Q: The target is a YlbF family regulator from Porcincola intestinalis: MQSDKEVQKYTDALLGAIKDSQAYTDYAEAREEILKYPDRKQKADQFRRENYIARNYSGDEAAGMREKLYRQRQQLRLDPVADRYLNAELVLCRLLKNSALQILNVAELDLSGMDDIL

The starting design is a 91-residue minibinder: LSEAEEEDAAEMFQIALKAVKEMNKALKKAKKEGDKDAKKEMIKIAKKAAKEIRKIAKENGGALVEAGKEAITVLKYDLYFNLRELQQINQ

Predicted structure:
């Protein structure tokens, strides 16, 4: 009972530390800047959405779509506002992923039954 | 990792997060309306996401094996938690 309140206390502290981190601050600033240019943000967001679409195709269609996405990323690199936004998002994603995985793995739950399903 | 590999790693994690959201939606529906198909739906969501993640990891050779395992680990935990929640509803 008291330990659950302690867990919540340190969870709140972790969330605060994440929001104070360089990765979060850089992402927040990049997002605020690109919001001033809705068409440039739309192109960056479309690049991310099209990765999802490319995965739904197979064979030569998938390879063609991945080449298209590579060229789109190279074009976005010429836009410093969009490039900063996309790069900052990746850095933040990595921080969040690593934090979440450490939390999930703390108890070392036996997930072998999930291997049969997944 | 190259920039393209970093973007693929982020995409694999985003696929896992999307599946987490879909499974949570299925759990909320099961709590309101009953549970007859929720288990099958959640397993289907997780299997589809795992297949997509493995495809990305395979297309990039060995460079993304660990990132793919990490994304699949998220799916394993989420499916495990949701199946335990469904079991509790039936009690």
């Amino acid at each position: 009972m008291q330990s659950d309140k302690e867990v919540q206390k340190y969870t709140d502290a972790l969330l605060g530390a994440i929001k104070d981190s360089q990765a979060y601050t850089d992402y927040a600033e990049a997002r605020e800047e690109i919001l001033k240019y809705p068409d440039r943000k739309q192109k960056a967001d479309q690049f991310r959405r099209e990765n999802y679409i490319a995965r739904n195709y197979s064979g030569d269609e998938a390879a063609g779509m991945r080449e298209k996405l590579y060229r789109q990323r190279q074009q976005l690199r010429l836009d410093p506002v969009a490039d900063r936004y996309l790069n900052a998002e990746l850095v933040l994603c990595r921080l969040l992923k690593n934090s979440a995985l450490q939390i999930l793995n703390v108890a070392e739950l036996d997930l072998s039954g999930m291997d049969d399903i997944l | 990792l190259s920039e393209a590999e970093e973007e693929d790693a982020a995409e694999m994690f985003q696929i896992a997060l999307k599946a987490v959201k879909e499974m949570n939606k299925a759990l909320k529906k099961a709590k309101k309306e009953g549970d007859k198909d929720a288990k099958k739906e959640m397993i289907k969501i997780a299997k589809k996401a795992a297949k997509e993640i493995r495809k990305i990891a395979k297309e990039n050779g060995g460079a993304l094996v660990e990132a793919g395992k990490e994304a699949i680990t998220v799916l394993k935990y989420d499916l495990y938690f949701n199946l335990r929640e469904l079991q509790q509803i039936n009690q």

How does it sit?

A: The structures and outcomes described here come from computation and may not reflect real binding. Helix 1 of the binder sets acidic side chains against the target's Arg55, Arg66, Arg73, Arg77 and Arg94. Helix 2 reaches target Arg55 and Ile117, while helix 3 covers a largely hydrophobic stretch from target Leu101 to Leu118. Each mutant is compared with the reference, the best design so far.

Q: Is it favourable to put valine in place of Glu11 and tryptophan in place of Phe13, in helix 1?

A: Favourable, by prediction, and this mutant becomes the reference. Glu11 formed a salt bridge with target Arg55 and a hydrogen bond to the Tyr52 backbone; valine instead packs against both residues and Asn51. Tryptophan keeps phenylalanine's contacts with target Cys93 and Lys97. Added nonpolar contact may outweigh the lost polar bonds, though neither substitution can be credited alone.

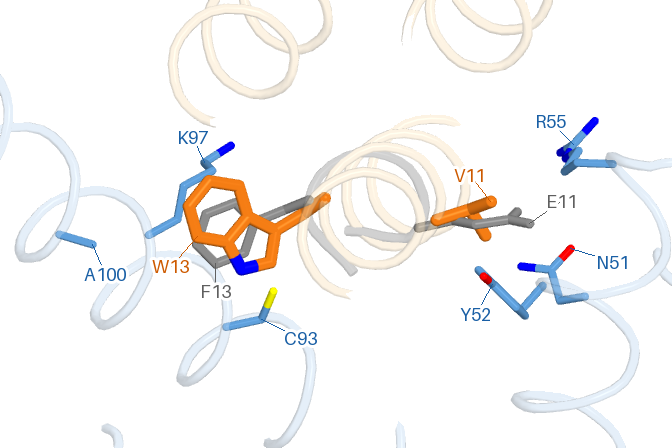
Valine at 11 and tryptophan at 13 near target Tyr52, Arg55, Cys93 and Lys97, with old side chains gray, new ones orange and target residues blue. Each close-up shows one of several predicted models, with close polar atoms joined by dashes; only those that persist from model to model count as bonds in the text.

Q: Is isoleucine in place of Glu7, in helix 1, an improvement?

A: Yes, a predicted improvement, and it is kept. Glutamate lay against target Phe47 and Leu90 while pairing with Arg73. Isoleucine gives up the salt bridge, keeps both hydrophobic neighbours and adds Asn51, and binder Trp13 now reaches target Leu101. This oily spot probably suits a hydrocarbon better than a carboxylate.

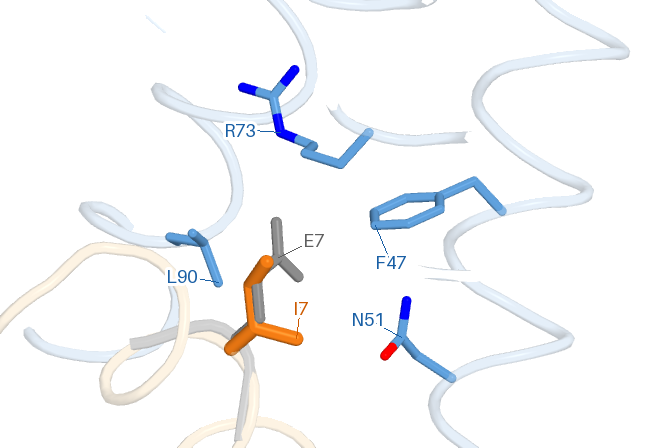
Isoleucine at 7 with target Phe47, Asn51, Arg73 and Leu90.

Q: Would glutamine in place of Ala10, a turn further along, help or hurt?

A: Neither, really, in the prediction, so the reference stands. Alanine only grazed target Tyr52, Leu90 and Cys93. The longer glutamine rests on the latter two, but the extra contact brings no evident gain.

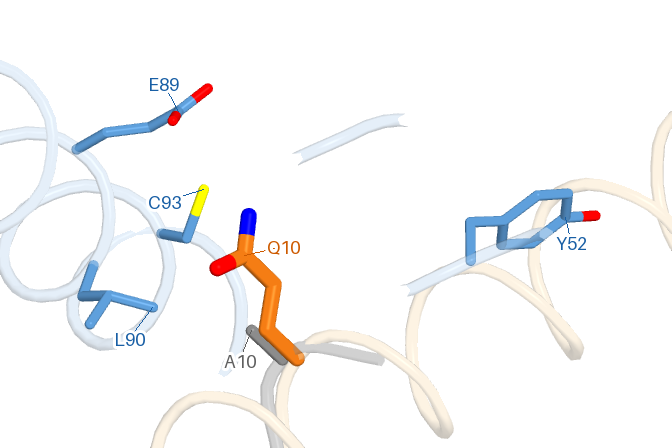
Glutamine at 10 with target Tyr52, Leu90 and Cys93.

Q: What is the verdict on leucine in place of Ile43 and tyrosine in place of Arg54, in helix 2?

A: Unfavourable; predicted binding goes down, and both are dropped. Leucine meets target Ile117 as isoleucine did. Arginine donated a hydrogen bond to the backbone of target Leu118, which tyrosine merely brushes. That loss may be the cost, but it isn't tested separately.

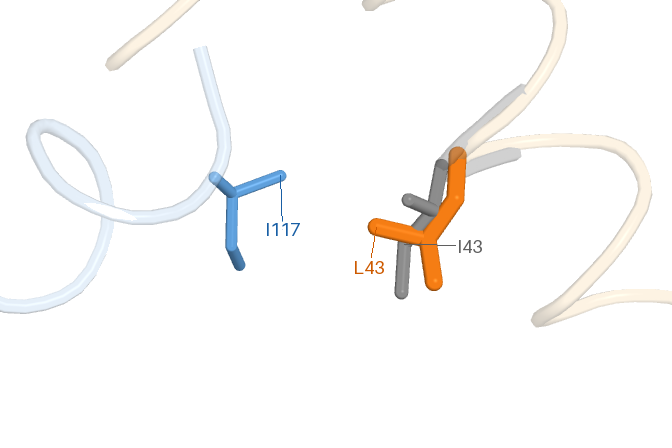
Leucine at 43 beside target Ile117.

Q: Take glutamine in place of Ala10 again, with arginine in place of Lys55, asparagine in place of Glu59 and histidine in place of Asp78. Favourable or unfavourable?

A: Favourable in the model, and all four carry forward. Gln10 now adds a hydrogen bond to the target's Leu90 backbone. In helix 2, the binder's Arg55 bonds to the backbone of the target's Arg55, where lysine only skimmed Tyr57, while Asn59 forfeits a salt bridge to target Arg66. His78, in helix 3, lightly touches target Leu104. Target Arg55 also trades binder Asp8 for Glu52 as its partner. Glutamine alone was neutral, so the gain seems to need some of the others.

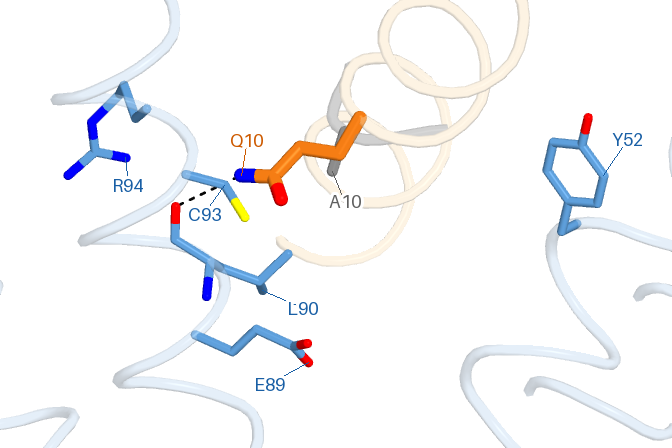
Glutamine at 10 with target Leu90, Cys93 and Arg94.

Q: Do alanine in place of Glu3 and tyrosine in place of Glu52 improve on that?

A: No, they are a large predicted step backward. Glu3, at the start of helix 1, paired with target Arg73 and Arg77, and alanine holds no lasting contact. Tyr52 in the binder lies against target Asn56, abandoning the salt bridge to Arg55. Removing two acids from an arginine-rich surface is a plausible cause.

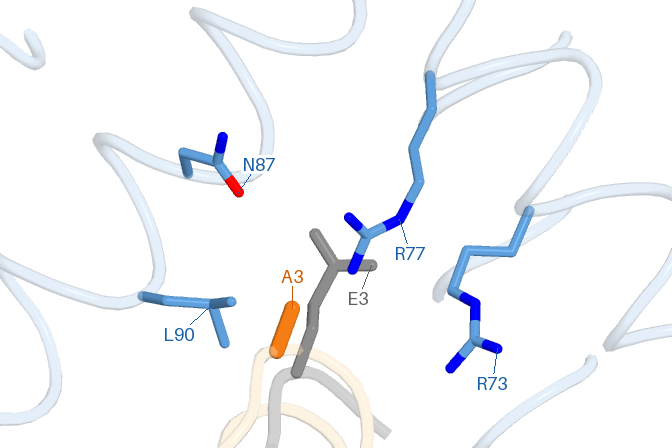
Alanine at 3 with target Arg73 and Arg77.

Q: Would phenylalanine in place of Glu70 and glutamate in place of Leu83, in helix 3, help or hurt?

A: They are expected to hurt badly. Phenylalanine still meets target Leu101 but cannot replace the salt bridge to Lys97. Leu83 packed against target Met114, a poor partner for a charge, and glutamate hardly reaches it. Binder Ile7 also loses target Phe47 and Asn51.

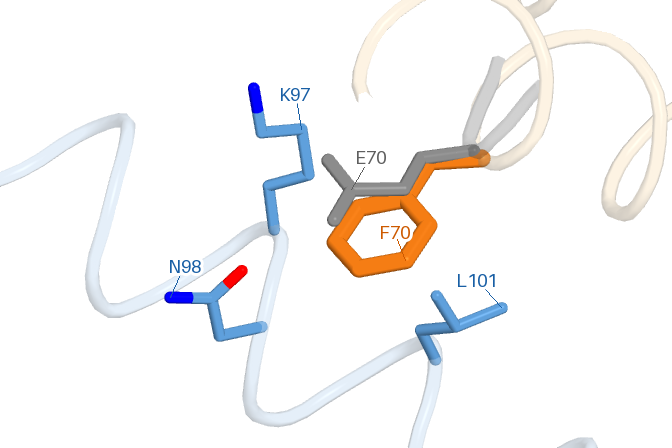
Phenylalanine at 70 with target Lys97 and Leu101.

Q: What verdict goes to proline in place of Ala63, aspartate in place of Val65 and lysine in place of Tyr80?

A: Favourable; computed binding goes up, making this the reference. In helix 3, Tyr80 lay on target Leu109, Leu111 and Met114. Lysine keeps Met114 and hydrogen-bonds to the Asp110 backbone, a good match for its hydrocarbon stem and amino tip. Positions 63 and 65 are in a binder loop with no steady target contact before or after, though they could contribute by shaping it.

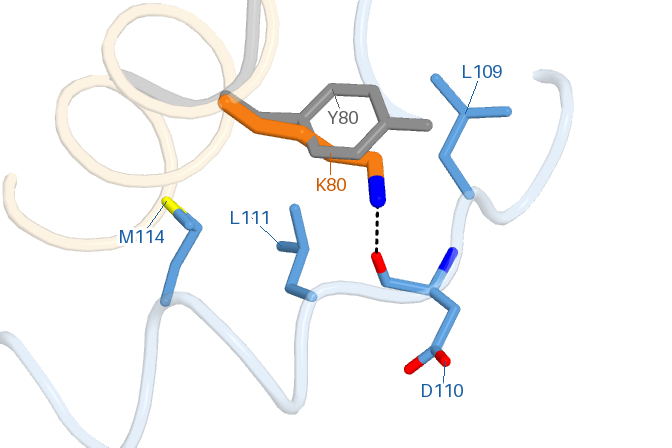
Lysine at 80 with target Leu109, Asp110, Leu111 and Met114.

Q: Are leucine in place of Glu6, histidine in place of Gln10, arginine in place of Lys76 and alanine in place of Tyr77 favourable together?

A: Strongly unfavourable, the prediction says. Tyr77 packed against target Leu104, Asn105, Leu109 and Leu111, with hydrogen bonds to Asn105 and the Leu104 backbone; alanine retains only Leu111. Leu6 loses the salt bridge to target Arg94, and His10 the bond to the Leu90 backbone. Arg76 preserves lysine's contacts and adds a bond to the target's Leu118 backbone. Losing the tyrosine is the leading suspect, though it isn't isolated.

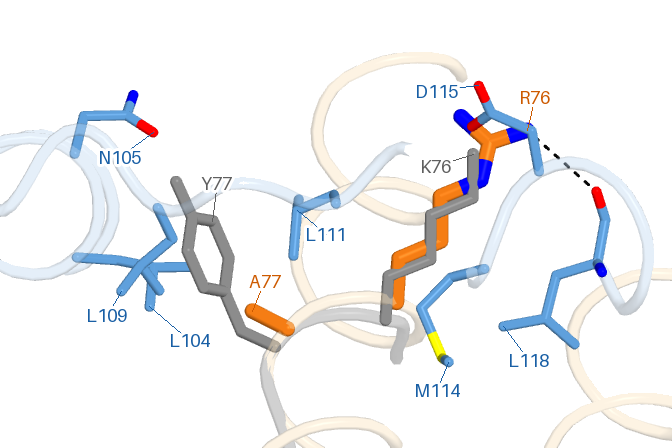
Arginine at 76 and alanine at 77 with target Leu104, Asn105, Leu111 and Asp115.

Q: Is a mutant with tryptophan in place of Lys47 and tyrosine in place of Glu70 an improvement?

A: No, it is predicted to be much worse. In helix 2, lysine lay along target Ile117, which the bulky tryptophan scarcely contacts. Tyrosine packs against target Lys97 and Leu101, but like phenylalanine it has no charge to offer Lys97. Binder Glu52 also loses its pairing with target Arg55.

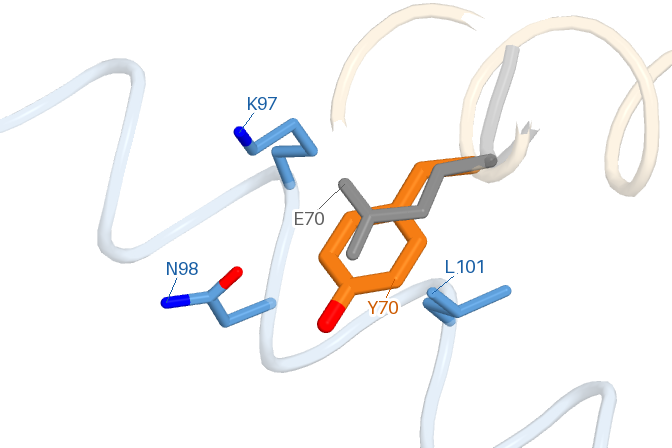
Tyrosine at 70 with target Lys97 and Leu101.

Q: Would proline in place of Gln10 and arginine in place of Trp13 help or hurt?

A: Hurt, and heavily, in the model. Proline loses glutamine's hydrogen bond and packing at target Leu90, and it tends to disrupt helices. Tryptophan spanned target Lys97, Ala100 and Leu101; arginine touches only the like-charged Lys97. The binder shifts position, and its Glu3 parts from target Arg73 and Arg77.

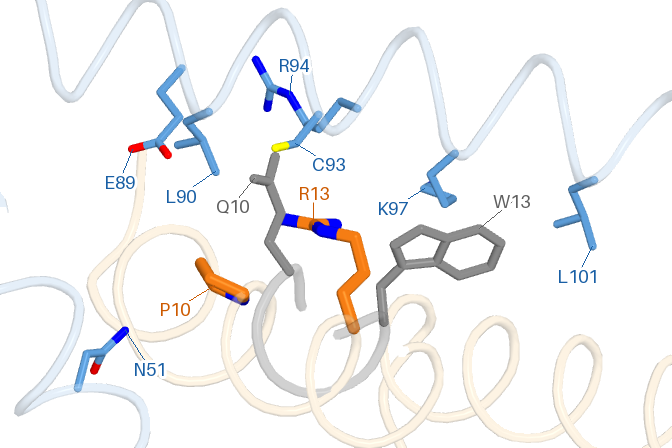
Proline at 10 and arginine at 13 with target Leu90, Cys93, Lys97 and Leu101.

Q: What is the verdict on leucine in place of Glu3, valine in place of Ala46 and phenylalanine in place of Lys76?

A: Unfavourable; predicted binding falls sharply. The model cannot place this mutant reliably, so its contacts are unknown. In the reference, Glu3 pairs with target Arg73 and Arg77, Lys76 pairs with Asp115, and the small Ala46 sits against Leu118. Lost charge pairs or crowding could be responsible.

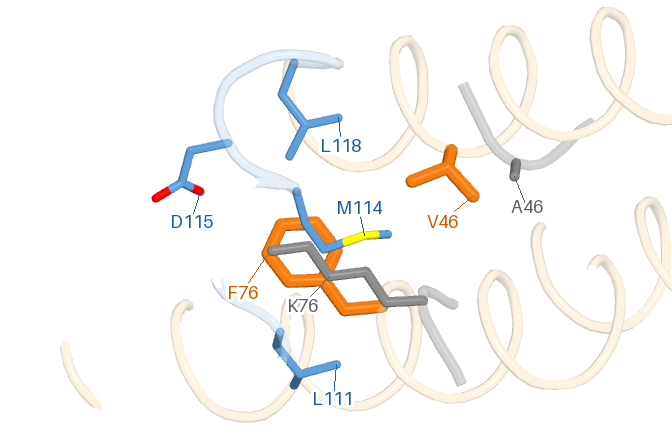
Phenylalanine at 76 and valine at 46 with target Met114, Asp115 and Leu118.

Q: Is arginine in place of both Trp13 and Lys76 favourable or unfavourable?

A: Very unfavourable, as computed. Arg13 again meets only target Lys97, giving up Ala100 and Leu101. Arg76 keeps its packing and bonds to the target's Leu118 backbone, but this time lacks the Asp115 salt bridge. Both mutants with Arg13 fare poorly even without sharing their other substitution, which suggests this site prefers a ring.

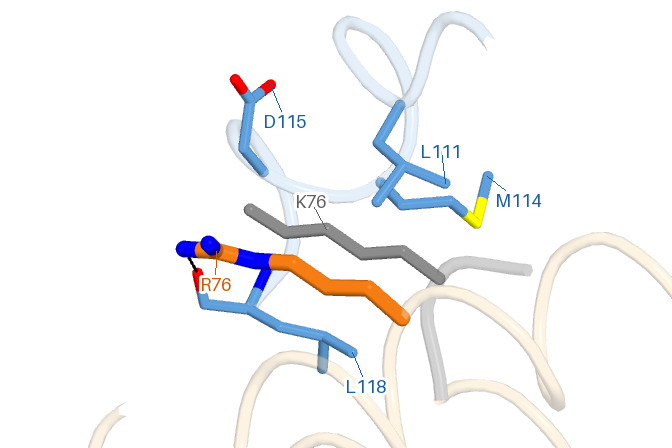
Arginine at 76 with target Leu111, Met114, Asp115 and Leu118.

Q: Do leucine in place of Glu6 and valine in place of Ala16, in helix 1, improve on the reference?

A: Yes, they are a predicted improvement and are adopted. Leucine exchanges the salt bridge to target Arg94 for packing on Leu90. Position 16 has no steady target contact either way, though binder Trp13 swaps target Leu101 for Cys93. Either substitution may be responsible, but Leu6 now seems an unlikely cause of the earlier drop that included it.

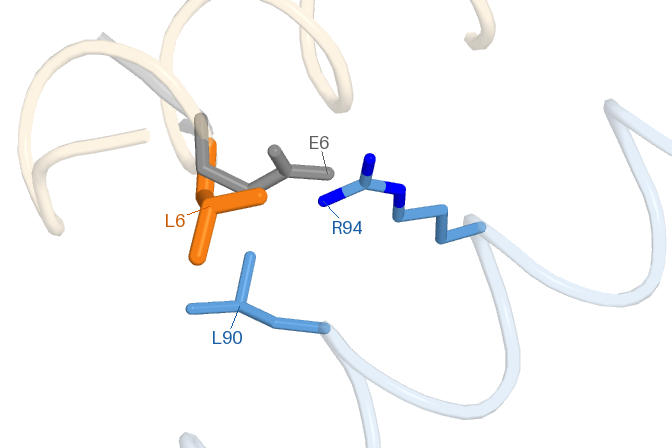
Leucine at 6 with target Leu90 and Arg94.

Q: Would arginine in place of Lys47, aspartate in place of Ile56 and aspartate in place of Glu70 help or hurt?

A: They are expected to hurt considerably. Arg47 trades packing on target Ile117 for a bond to its backbone. Asp56 gains a salt bridge to target Arg55, which isoleucine barely reached, and Asp70 keeps target Lys97 and Leu101. These contacts don't explain the drop. Binder Ile7 does lose target Phe47 and Asn51, and aspartate's poor fit in helices might matter.

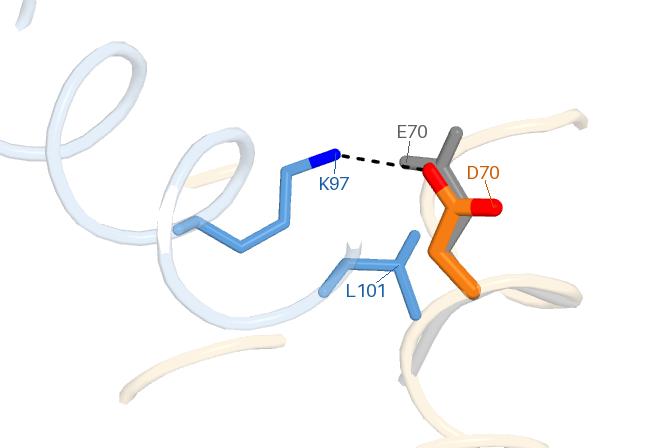
Aspartate at 70 with target Lys97 and Leu101.

Q: What verdict goes to isoleucine in place of Arg54, alanine in place of Arg55, glutamate in place of Leu75 and phenylalanine in place of Leu79?

A: Unfavourable; computed binding drops steeply, and no trustworthy arrangement emerges. The first three positions only skim the target in the reference, whereas Leu79 nestles against target Met114, Ile117 and Leu118. A larger ring there, or a charge at 75, may disturb that hydrophobic cluster.

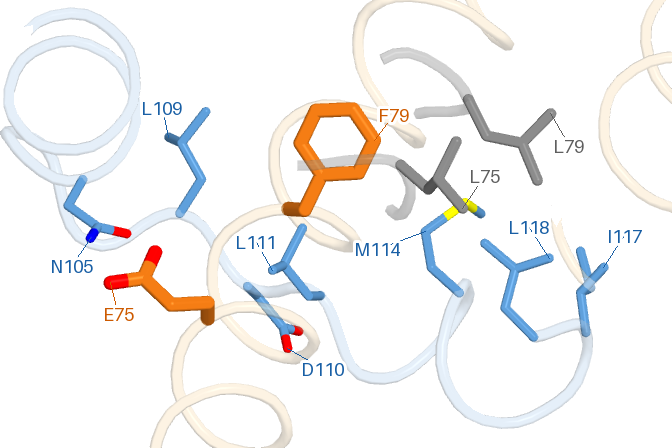
Phenylalanine at 79 and glutamate at 75, laid onto the reference's pose, with target Met114, Ile117 and Leu118.

Q: Which design is best overall?

A: The one that adopted Leu6 and Val16. It also carries Ile7, Gln10, Val11, Trp13, Arg55, Asn59, Pro63, Asp65, His78 and Lys80, and is predicted to bind far better than the start, with a confidently modelled interface.

Its sequence is: LSEAELIDAQVMWQIVLKAVKEMNKALKKAKKEGDKDAKKEMIKIAKKAAKEIRRIAKNNGGPLDEAGKEAITVLKYHLKFNLRELQQINQ

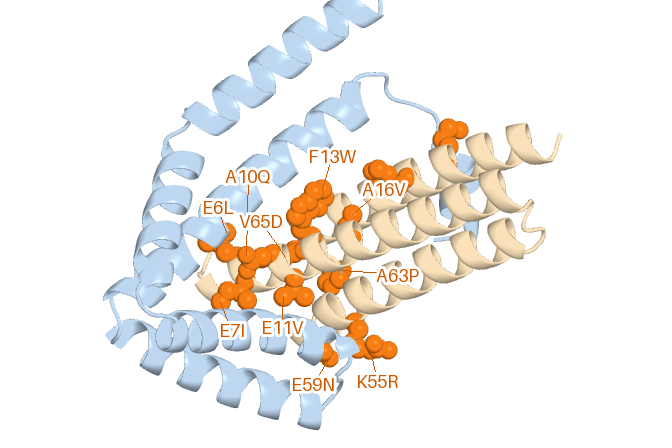
The final complex, with the target pale blue, the binder pale orange and side chains that differ from the start as orange spheres.

Q: What does this target want from a binder?

A: The predictions favour a nonpolar face on helix 1: Leu6, Ile7 and Val11 over the target's Leu90, Phe47 and Tyr52, and an aromatic ring at 13 against Cys93 and Lys97. Only Ile7 shows a gain on its own. On helix 3 they favour Tyr77 against target Leu104 and Asn105, Leu79 in the hydrophobic cluster near Leu118, and Lys80 reaching the Asp110 backbone.

Around that packing, they favour keeping selected charge pairs: binder Glu3 with target Arg73 and Arg77, Glu52 with Arg55, Glu70 with Lys97, and Lys76 with Asp115. Although the evidence comes from combined substitutions, they argue against removing those charges, shrinking Tyr77, putting proline at 10 or arginine at 13, and adding acids at 75 or 83 beside the target's hydrophobic end.